Side-chain changes in a minibinder against COP9 signalosome complex subunit 8

The target is COP9 signalosome complex subunit 8 from Eumalacostraca, possibly a single domain of it.

Target sequence: MAEVDYNKLGEELEKQELDAPNGVPPAHVYEQLLTIYLLQNDLTAAKFLWKRIPSSTKSATPELAHIWEVGQHLWQRDLPAVYTALAHEWSPTVKEIMKALHEHVRNRAVELVGRAYTSIRADDFAQLVGMSVEEAVTLARGHGWGYDEPTCMILPVPKTPQPHAPTPSEEQLRRLADYVSFLEN

Starting binder sequence: MSEREREREREKEELREFFVRMIERIKEEGKKNPGISEEEVFQIIKLFRNIYTILLLLIEDDQ

Here is the predicted structure of the unmutated complex.
């Protein structure tokens, strides 16, 4: 199966929300869009979406609260709680997006540890990546990191930081400025 | 549901209706302006969606 372009899917879902005749799209639009915002690490967009979903839709769609629980833990940077929340049995509507989210959270945690630590306890690293200690040591070795068996310490190798791309909210602001400029002319 | 909660829900519904009407107006004005694409209009509407959400939050915090 070809890899799904979640950015494109997210834009299509945003169009469906904004085109909804009474401003309230079907619940699956909210479920998928909320999950995609978490996948993109756009926690501001996720929080704004959560706040604008009507109370009646939240009451009728318990899955939304489960998705937002993951978002709350991401906002708090409580990675063990994120992995616990991700263990929920997801509906088919969001299951594949949640698998992608799990992988992205893990990859971001590995990147963070590699930048922030000269050494870290193997059991602490395991909690940050949501794995058993044995799996976490294997993962660290796969990244070329050291492991000191007598102390049970993982020894990350620093990586050159990559520049950050603009967030979706920054893109929206820039586009608004462009539109206003057109209207003035 | 308390009286205050019912009033807040009513205010939110009125705000949603206003936002839907505002979207329609923005789309219509965009059609009149050949210098802006449908995609650009869509991005502008998304920014107003964020403003709408901020207004919803203000209704929640009116205590």
């Amino acid at each position: 199966m070809a890899e799904v372009d979640y950015n494109k899917l997210g834009e299509e879902l945003e169009k469906q929300e904004l085109d909804a005749p009474n401003g309230v799209p079907p619940a699956h639009v909210y479920e998928q869009l909320l999950t995609i915002y978490l996948l993109q690490n756009d926690l501001t967009a996720a929080k704004f979406l959560w706040k604008r979903i009507p109370s009646s839709t939240k009451s009728a769609t318990p899955e939304l609260a489960h998705i937002w629980e993951v978002g709350q833990h991401l906002w708090q940077r409580d990675l063990p709680a994120v992995y616990t929340a991700l263990a929920h049995e997801w509906s088919p509507t969001v299951k594949e997006i949640m698998k992608a989210l799990h992988e992205h959270v893990r990859n971001r945690a590995v990147e963070l540890v590699g930048r922030a630590y000269t050494s870290i306890r193997a059991d602490d690293f395991a909690q940050l990546v949501g794995m058993s200690v044995e799996e976490a040591v294997t993962l660290a070795r796969g990244h070329g990191w050291g492991y000191d068996e007598p102390t049970c310490m993982i020894l990350p190798v620093p990586k050159t930081p990559q520049p950050h791309a603009p967030t979706p909210s920054e893109e929206q602001l820039r586009r608004l400025a462009d539109y206003v400029s057109f209207l003035e002319n | 549901m308390s009286e205050r909660e019912r009033e807040r829900e009513r205010e939110k519904e009125e705000l949603r209706e206003f936002f839907v009407r505002m979207i329609e107006r923005i789309k219509e004005e965009g059609k009149k302006n050949p210098g802006i694409s449908e995609e650009e209009v869509f991005q502008i509407i998304k920014l107003f969606r964020n403003i709408y959400t901020i207004l919803l939050l203000l209704i929640e915090d009116d205590q």

All structures and binding outcomes described here are computed predictions, not measurements.

Trial 1. Glu39Leu is tested against the reference, the best design so far, which at this point is the starting binder. Glu39, in the binder's second helix, forms a salt bridge with target Lys15. The variant's predicted affinity for the target decreases. Its placement on the target is too uncertain to assign contacts, but leucine cannot pair with a positive charge, so losing the bridge is a plausible cause.

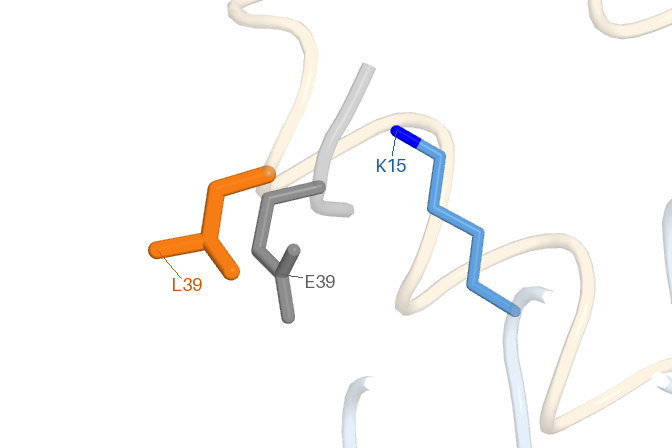
Glu39Leu beside target Lys15, with the old side chain in gray, the new one in orange and target residues in blue. Each close-up shows one of several predicted models, with close polar atoms joined by dashes; only those that persist from model to model count as bonds in the text.

Trial 2. Glu29Pro, Lys46Ser and Leu57Phe are combined. Glu29, in the first helix, has no consistent target partner; in the second helix, Lys46 packs and pairs with target Glu14, and Leu57 rests against target Lys51. With these changes, the binder is predicted to bind much less avidly. No reliable complex emerges. A proline-strained helix, a lost charge pair or crowding by phenylalanine could each be responsible.

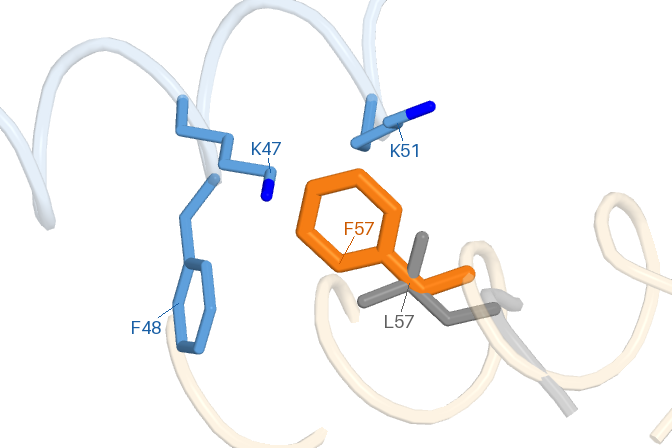
Leu57Phe with target Lys47, Phe48 and Lys51.

Trial 3. Glu40Asp and Arg49Gly both alter the second helix. Glu40 makes no lasting target contact, whereas Arg49 bridges to target Glu14 and Glu17 and lies against target Leu18 and the like-charged Arg52. The modelled variant binds far more loosely than the reference, and its position is unresolved. Glycine removes all of those side-chain interactions and destabilizes helices, making it the likelier cause, although it is not tested alone.

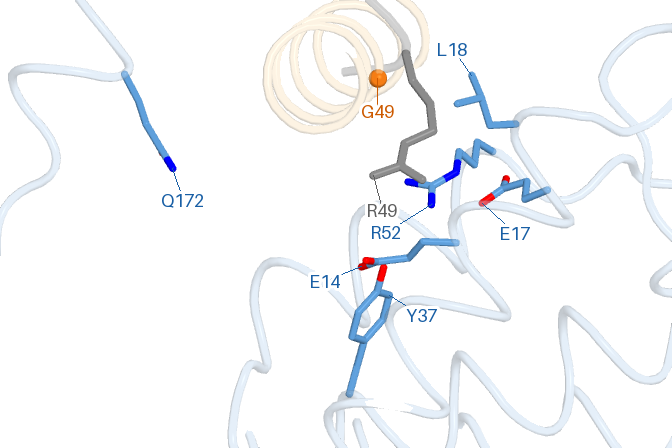
Arg49Gly with target Glu14, Glu17, Leu18, Tyr37 and Arg52.

Trial 4. The changes are Glu9Ser, Phe42Trp and Ile44Asp. Glu9, in the first helix, grazes target Ser55; in the second, Phe42 covers target Glu14, Lys15 and Leu18, while Ile44 has no regular target partner. Much weaker binding is computed, with no dependable binding geometry. Tryptophan may be too large for the site, or aspartate may disrupt hydrophobic packing within the binder.

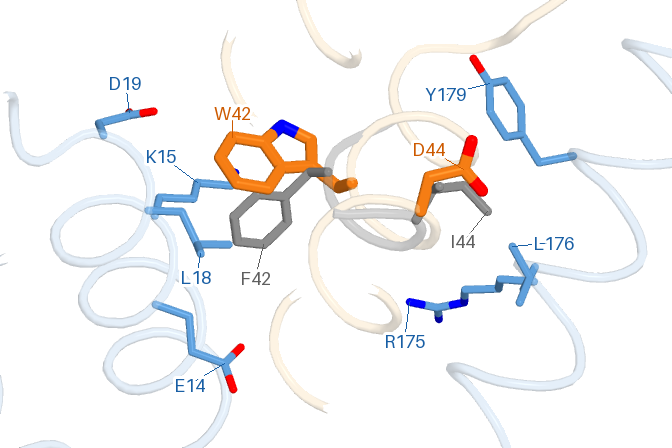
Phe42Trp and Ile44Asp with nearby target residues, including Glu14, Lys15 and Leu18.

Trial 5. Phe42Asn and Lys46Arg replace the ring lying over target Glu14, Lys15 and Leu18 and, one helical turn along, the lysine paired with target Glu14. Against the target, the variant is predicted to perform far worse than the reference. Its contacts cannot be established. Arginine preserves the charge while asparagine gives up a broad nonpolar surface, so suspicion falls mainly, though not conclusively, on position 42.

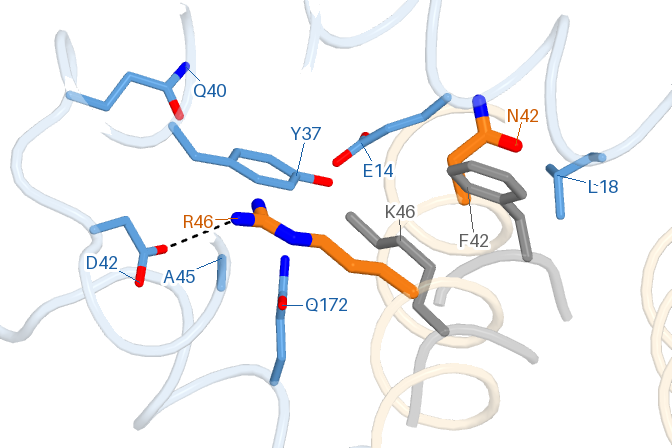
Phe42Asn and Lys46Arg with target residues including Glu14, Leu18 and Tyr37.

Trial 6. Arg49Met, on its own, replaces the arginine that pairs with target Glu14 and Glu17 and packs against target Leu18 and Arg52. Predicted affinity decreases sharply, and the binder finds no well-defined position. Methionine is long and flexible but uncharged, which suggests that the attraction to the glutamates matters more than any repulsion from target Arg52.

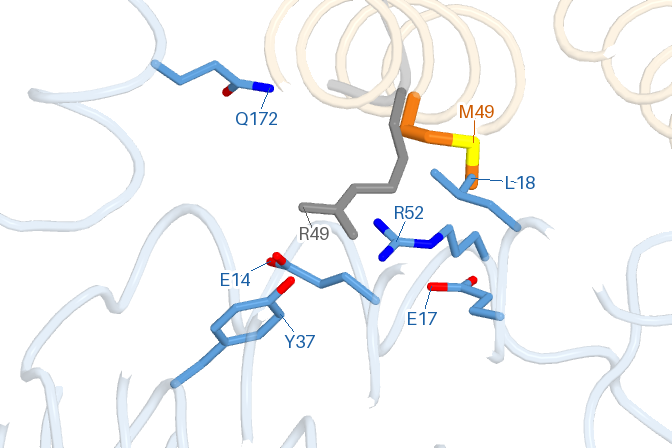
Arg49Met with target Glu14, Glu17, Leu18, Tyr37 and Arg52.

Trial 7. Thr53His changes a second-helix residue that sits against the ring of target Phe48. With Thr53His, the binder may well bind less avidly, according to the prediction. The model leaves the new contacts uncertain. An imidazole ring is bulkier than threonine and may not fit where the helix approaches the target.

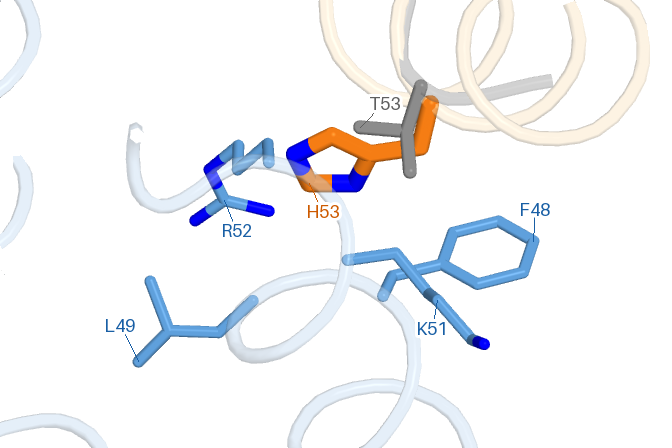
Thr53His with target Phe48, Leu49, Lys51 and Arg52.

Trial 8. Phe19His, Leu47Met and Tyr52Phe are made together. Phe19, in the first helix, contacts target Leu18; in the second, Leu47 has no steady partner on the target and Tyr52 only brushes target Arg52. The variant is expected to bind more loosely, and no trustworthy arrangement is obtained. Polar histidine may suit the leucine less well than phenylalanine does, but the changes cannot be separated.

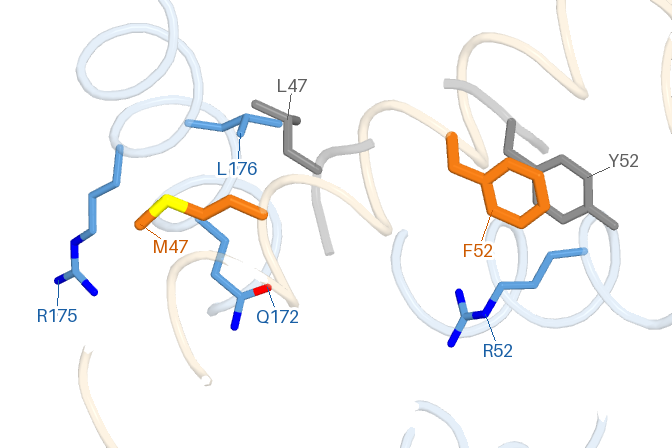
Leu47Met and Tyr52Phe with target Arg52, Gln172, Arg175 and Leu176.

Trial 9. The changes are Lys27Val, Phe42Glu and Arg49Tyr. Lys27, in the first helix, forms a salt bridge with target Asp19, while Phe42 and Arg49 share the target surface around Glu14 and Leu18. The computation gives far weaker binding and no settled orientation. Removing positive charges and adding a negative one probably conflicts with this acidic stretch of target helix.

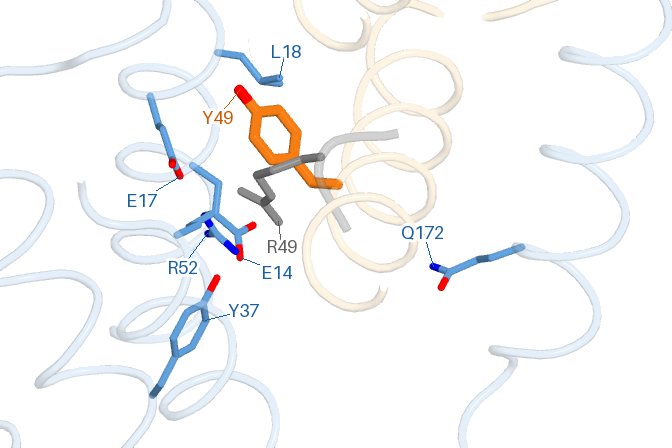
Arg49Tyr with target Glu14, Glu17, Leu18, Tyr37 and Arg52.

Trial 10. Phe42Met alone replaces the ring that spans target Leu18 and the side chains of target Glu14 and Lys15. The variant performs far worse than the reference in the prediction, and cannot be placed with certainty. Hydrophobicity by itself thus seems insufficient. Together with the tryptophan, asparagine and glutamate variants, this points to a preference for phenylalanine's particular size and flat shape.

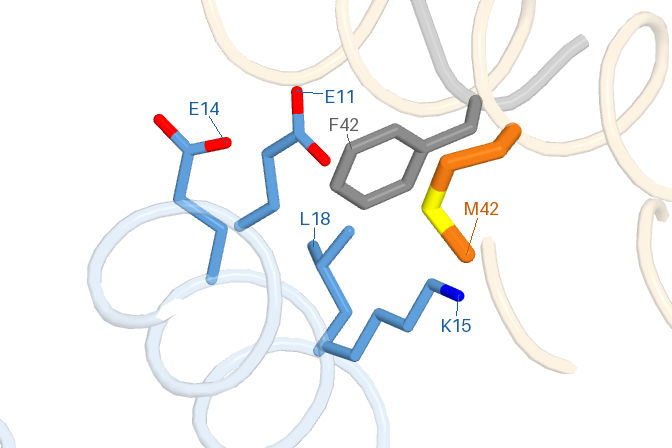
Phe42Met with target Glu11, Glu14, Lys15 and Leu18.

Trial 11. Phe19Tyr and Lys27Gln alter first-helix residues that, respectively, touch target Leu18 and pair with target Asp19. The variant's computed affinity decreases greatly, leaving its interface undefined. Glutamine lacks the charge for the salt bridge, and tyrosine brings a hydroxyl to a nonpolar contact; either may contribute.

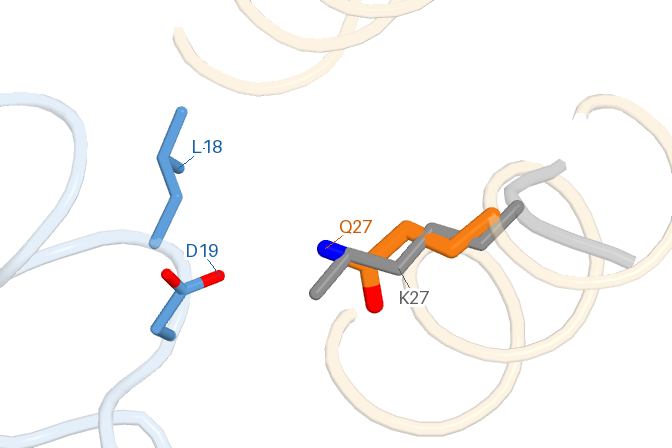
Lys27Gln with target Leu18 and Asp19.

Trial 12. Glu9Lys reverses the charge of a first-helix residue that makes only glancing contact with target Ser55. With this change, the binder is expected to bind less avidly, and its docking is ambiguous. So marginal a contact does not explain the result. One possibility is disturbed charge pairing along the binder's own helix, which is rich in arginine and glutamate.

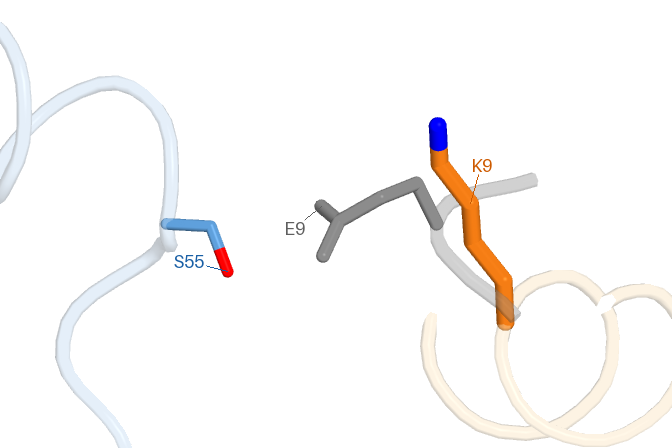
Glu9Lys beside target Ser55.

Trial 13. Tyr52Asn and Leu56Ala shorten second-helix side chains one turn apart. Binder Tyr52 lightly touches target Arg52, and Leu56 packs against it. The variant is predicted to bind much more loosely, with no clear binding mode. The smaller residues probably leave the long side chain of the target arginine less well covered, though their separate effects are unknown.

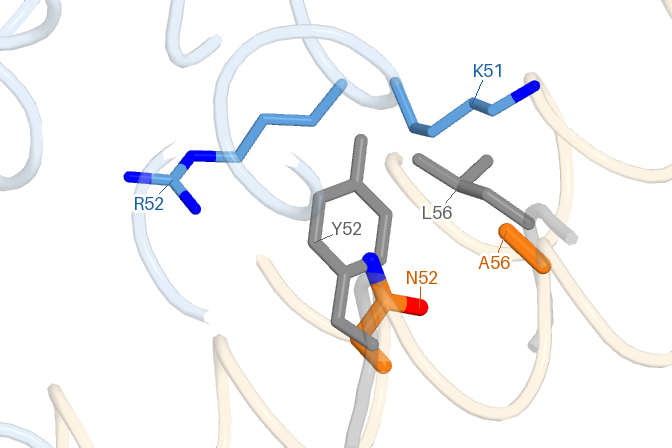
Tyr52Asn and Leu56Ala with target Lys51 and Arg52.

Trial 14. Leu57Ile exchanges the second-helix leucine resting against target Lys51 for its isomer. Far tighter binding is computed, and the variant becomes the reference. Ile57 contacts the same lysine, so the list of partners does not account for the gain. Branching closer to the backbone may fit the surface between target Lys51 and Phe48 better than leucine, or than the larger phenylalanine included in trial 2.

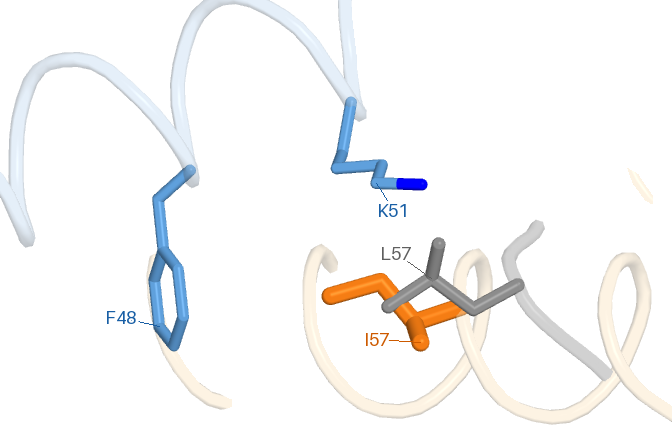
Leu57Ile with target Phe48 and Lys51.

Trial 15. Arg16Gln, Asn33Asp and Lys46Tyr are introduced into the Ile57 design. Arg16, in the first helix, lies against Val24 in a target loop; Asn33, in the binder's loop, has no persistent target contact; and Lys46 pairs with target Glu14. The variant is predicted to perform far worse than the reference, and its placement is unreliable. Each change makes the binder more negative, plausibly a liability at this acidic site, but none is isolated.

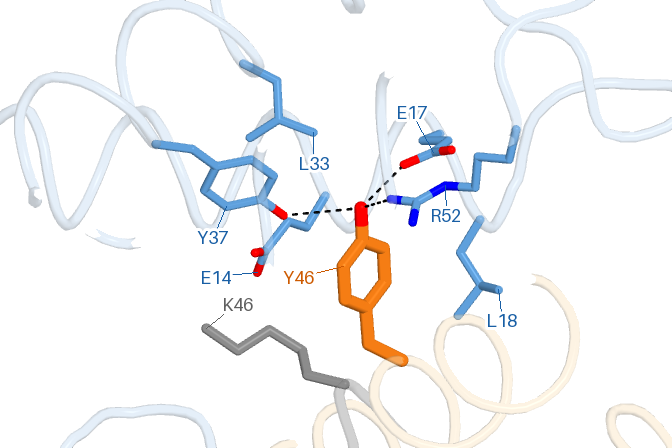
Lys46Tyr with target residues including Glu14, Glu17, Leu18 and Tyr37.

Trial 16. Arg8Lys, in the first helix, accompanies Glu60Asp and Asp61Asn at the end of the second. None of the original residues touches the target consistently. Predicted affinity increases, and all three changes are carried forward. The new residues also lack steady target contacts, so the interface offers no direct explanation. An effect on the binder's helices or overall charge is conceivable.

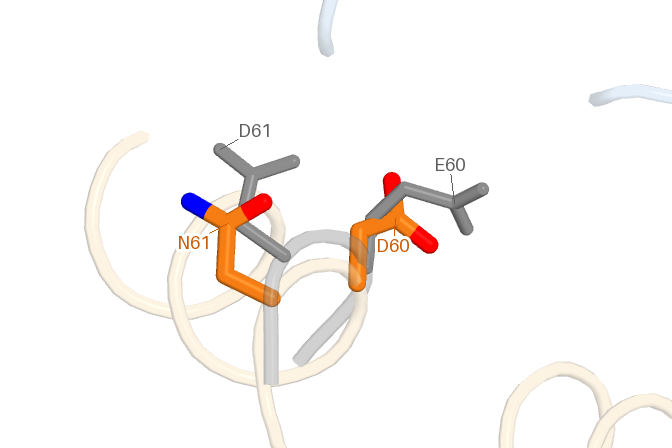
Glu60Asp and Asp61Asn, with no target residue close enough to be drawn.

Trial 17. Val20Gln and Thr53Ile are combined. Val20, in the first helix, skims the target loop at Pro21, Asn22 and Gly23, and Thr53 sits against target Phe48. With both changes, the modelled binder binds far less avidly and has no well-supported position. Isoleucine may crowd position 53, as histidine seemed to, but the longer, polar glutamine beside the loop could equally be at fault.

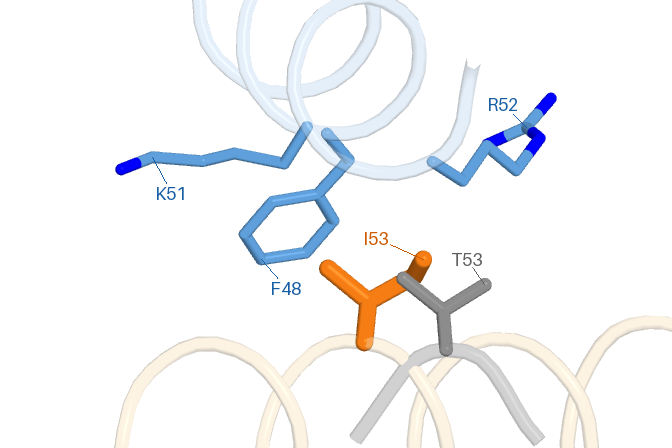
Thr53Ile with target Phe48, Lys51 and Arg52.

Trial 18. Ile45Gln and Thr53Ser change second-helix residues that contact target Leu18 and Phe48, respectively. The variant is predicted to bind more tightly than the reference, and both changes are kept. Gln45 still meets target Leu18, while Ser53 retains the Phe48 contact and adds a hydrogen bond to target Arg52. Binder Ile23 now packs against target Leu18 as Phe19 loses that contact, and binder Arg49 gains packing against target Glu14 and a hydrogen bond to target Tyr37. A smaller residue at 53 may let the helix settle closer, consistent with the histidine and isoleucine results, but neither change can be credited alone.

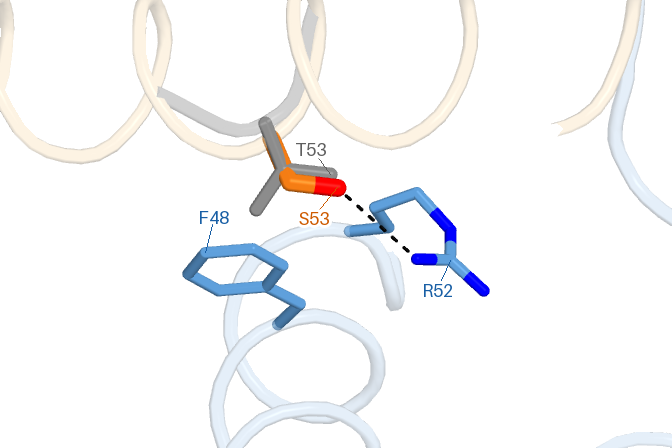
Thr53Ser with target Phe48 and Arg52.

The best design overall is that of trial 18, carrying Arg8Lys, Ile45Gln, Thr53Ser, Leu57Ile, Glu60Asp and Asp61Asn. It is predicted to bind far better than the starting binder, and its interface is modelled with confidence.

Final binder sequence: MSEREREKEREKEELREFFVRMIERIKEEGKKNPGISEEEVFQIQKLFRNIYSILLILIDNDQ

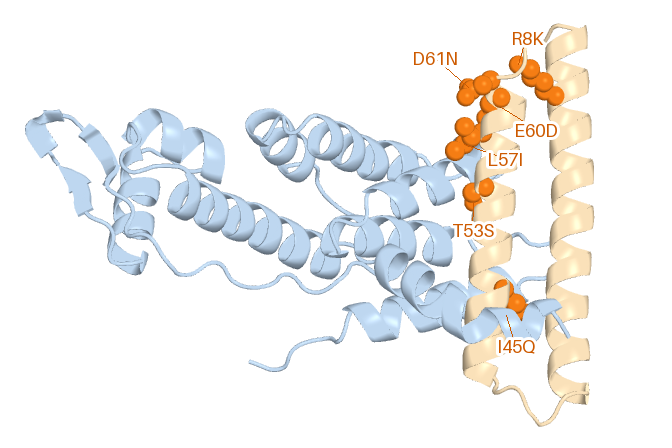
The final complex, with the target in pale blue, the binder in pale orange and side chains that differ from the start as orange spheres.

The predictions favor a binder whose second helix spans two patches of the target. At the acidic patch around target Glu14, Glu17 and Leu18, they favor phenylalanine at binder position 42 and positive side chains at 46 and 49. Lys46 pairs with target Glu14, while Arg49 pairs with both glutamates and hydrogen-bonds to target Tyr37. Binder Ile23 and Gln45 add cover over target Leu18.

At the patch formed by target Phe48, Lys51 and Arg52, close fit appears decisive. Isoleucine at 57, the clearest single gain, packs against Phe48 and Lys51 in the final model. Position 53 seems to suit a small hydroxyl-bearing residue, with binder Asn50 and Ile54 also contacting Phe48. Binder Tyr52 and Leu56 cover target Arg52, and Asp60 now forms a salt bridge with target Lys51. From the first helix, Arg16 and Val20 engage the target loop at Asn22 and Val24.

The predictions argue against replacing Phe42, neutralizing Arg49 or enlarging position 53. Removing the charge of Lys27 or Lys46, or shortening Tyr52 and Leu56, also looks unfavorable, though these were tested only in combination. Peripheral charges deserve care too, since Glu9Lys and Glu39Leu each lower the predicted affinity of the starting binder.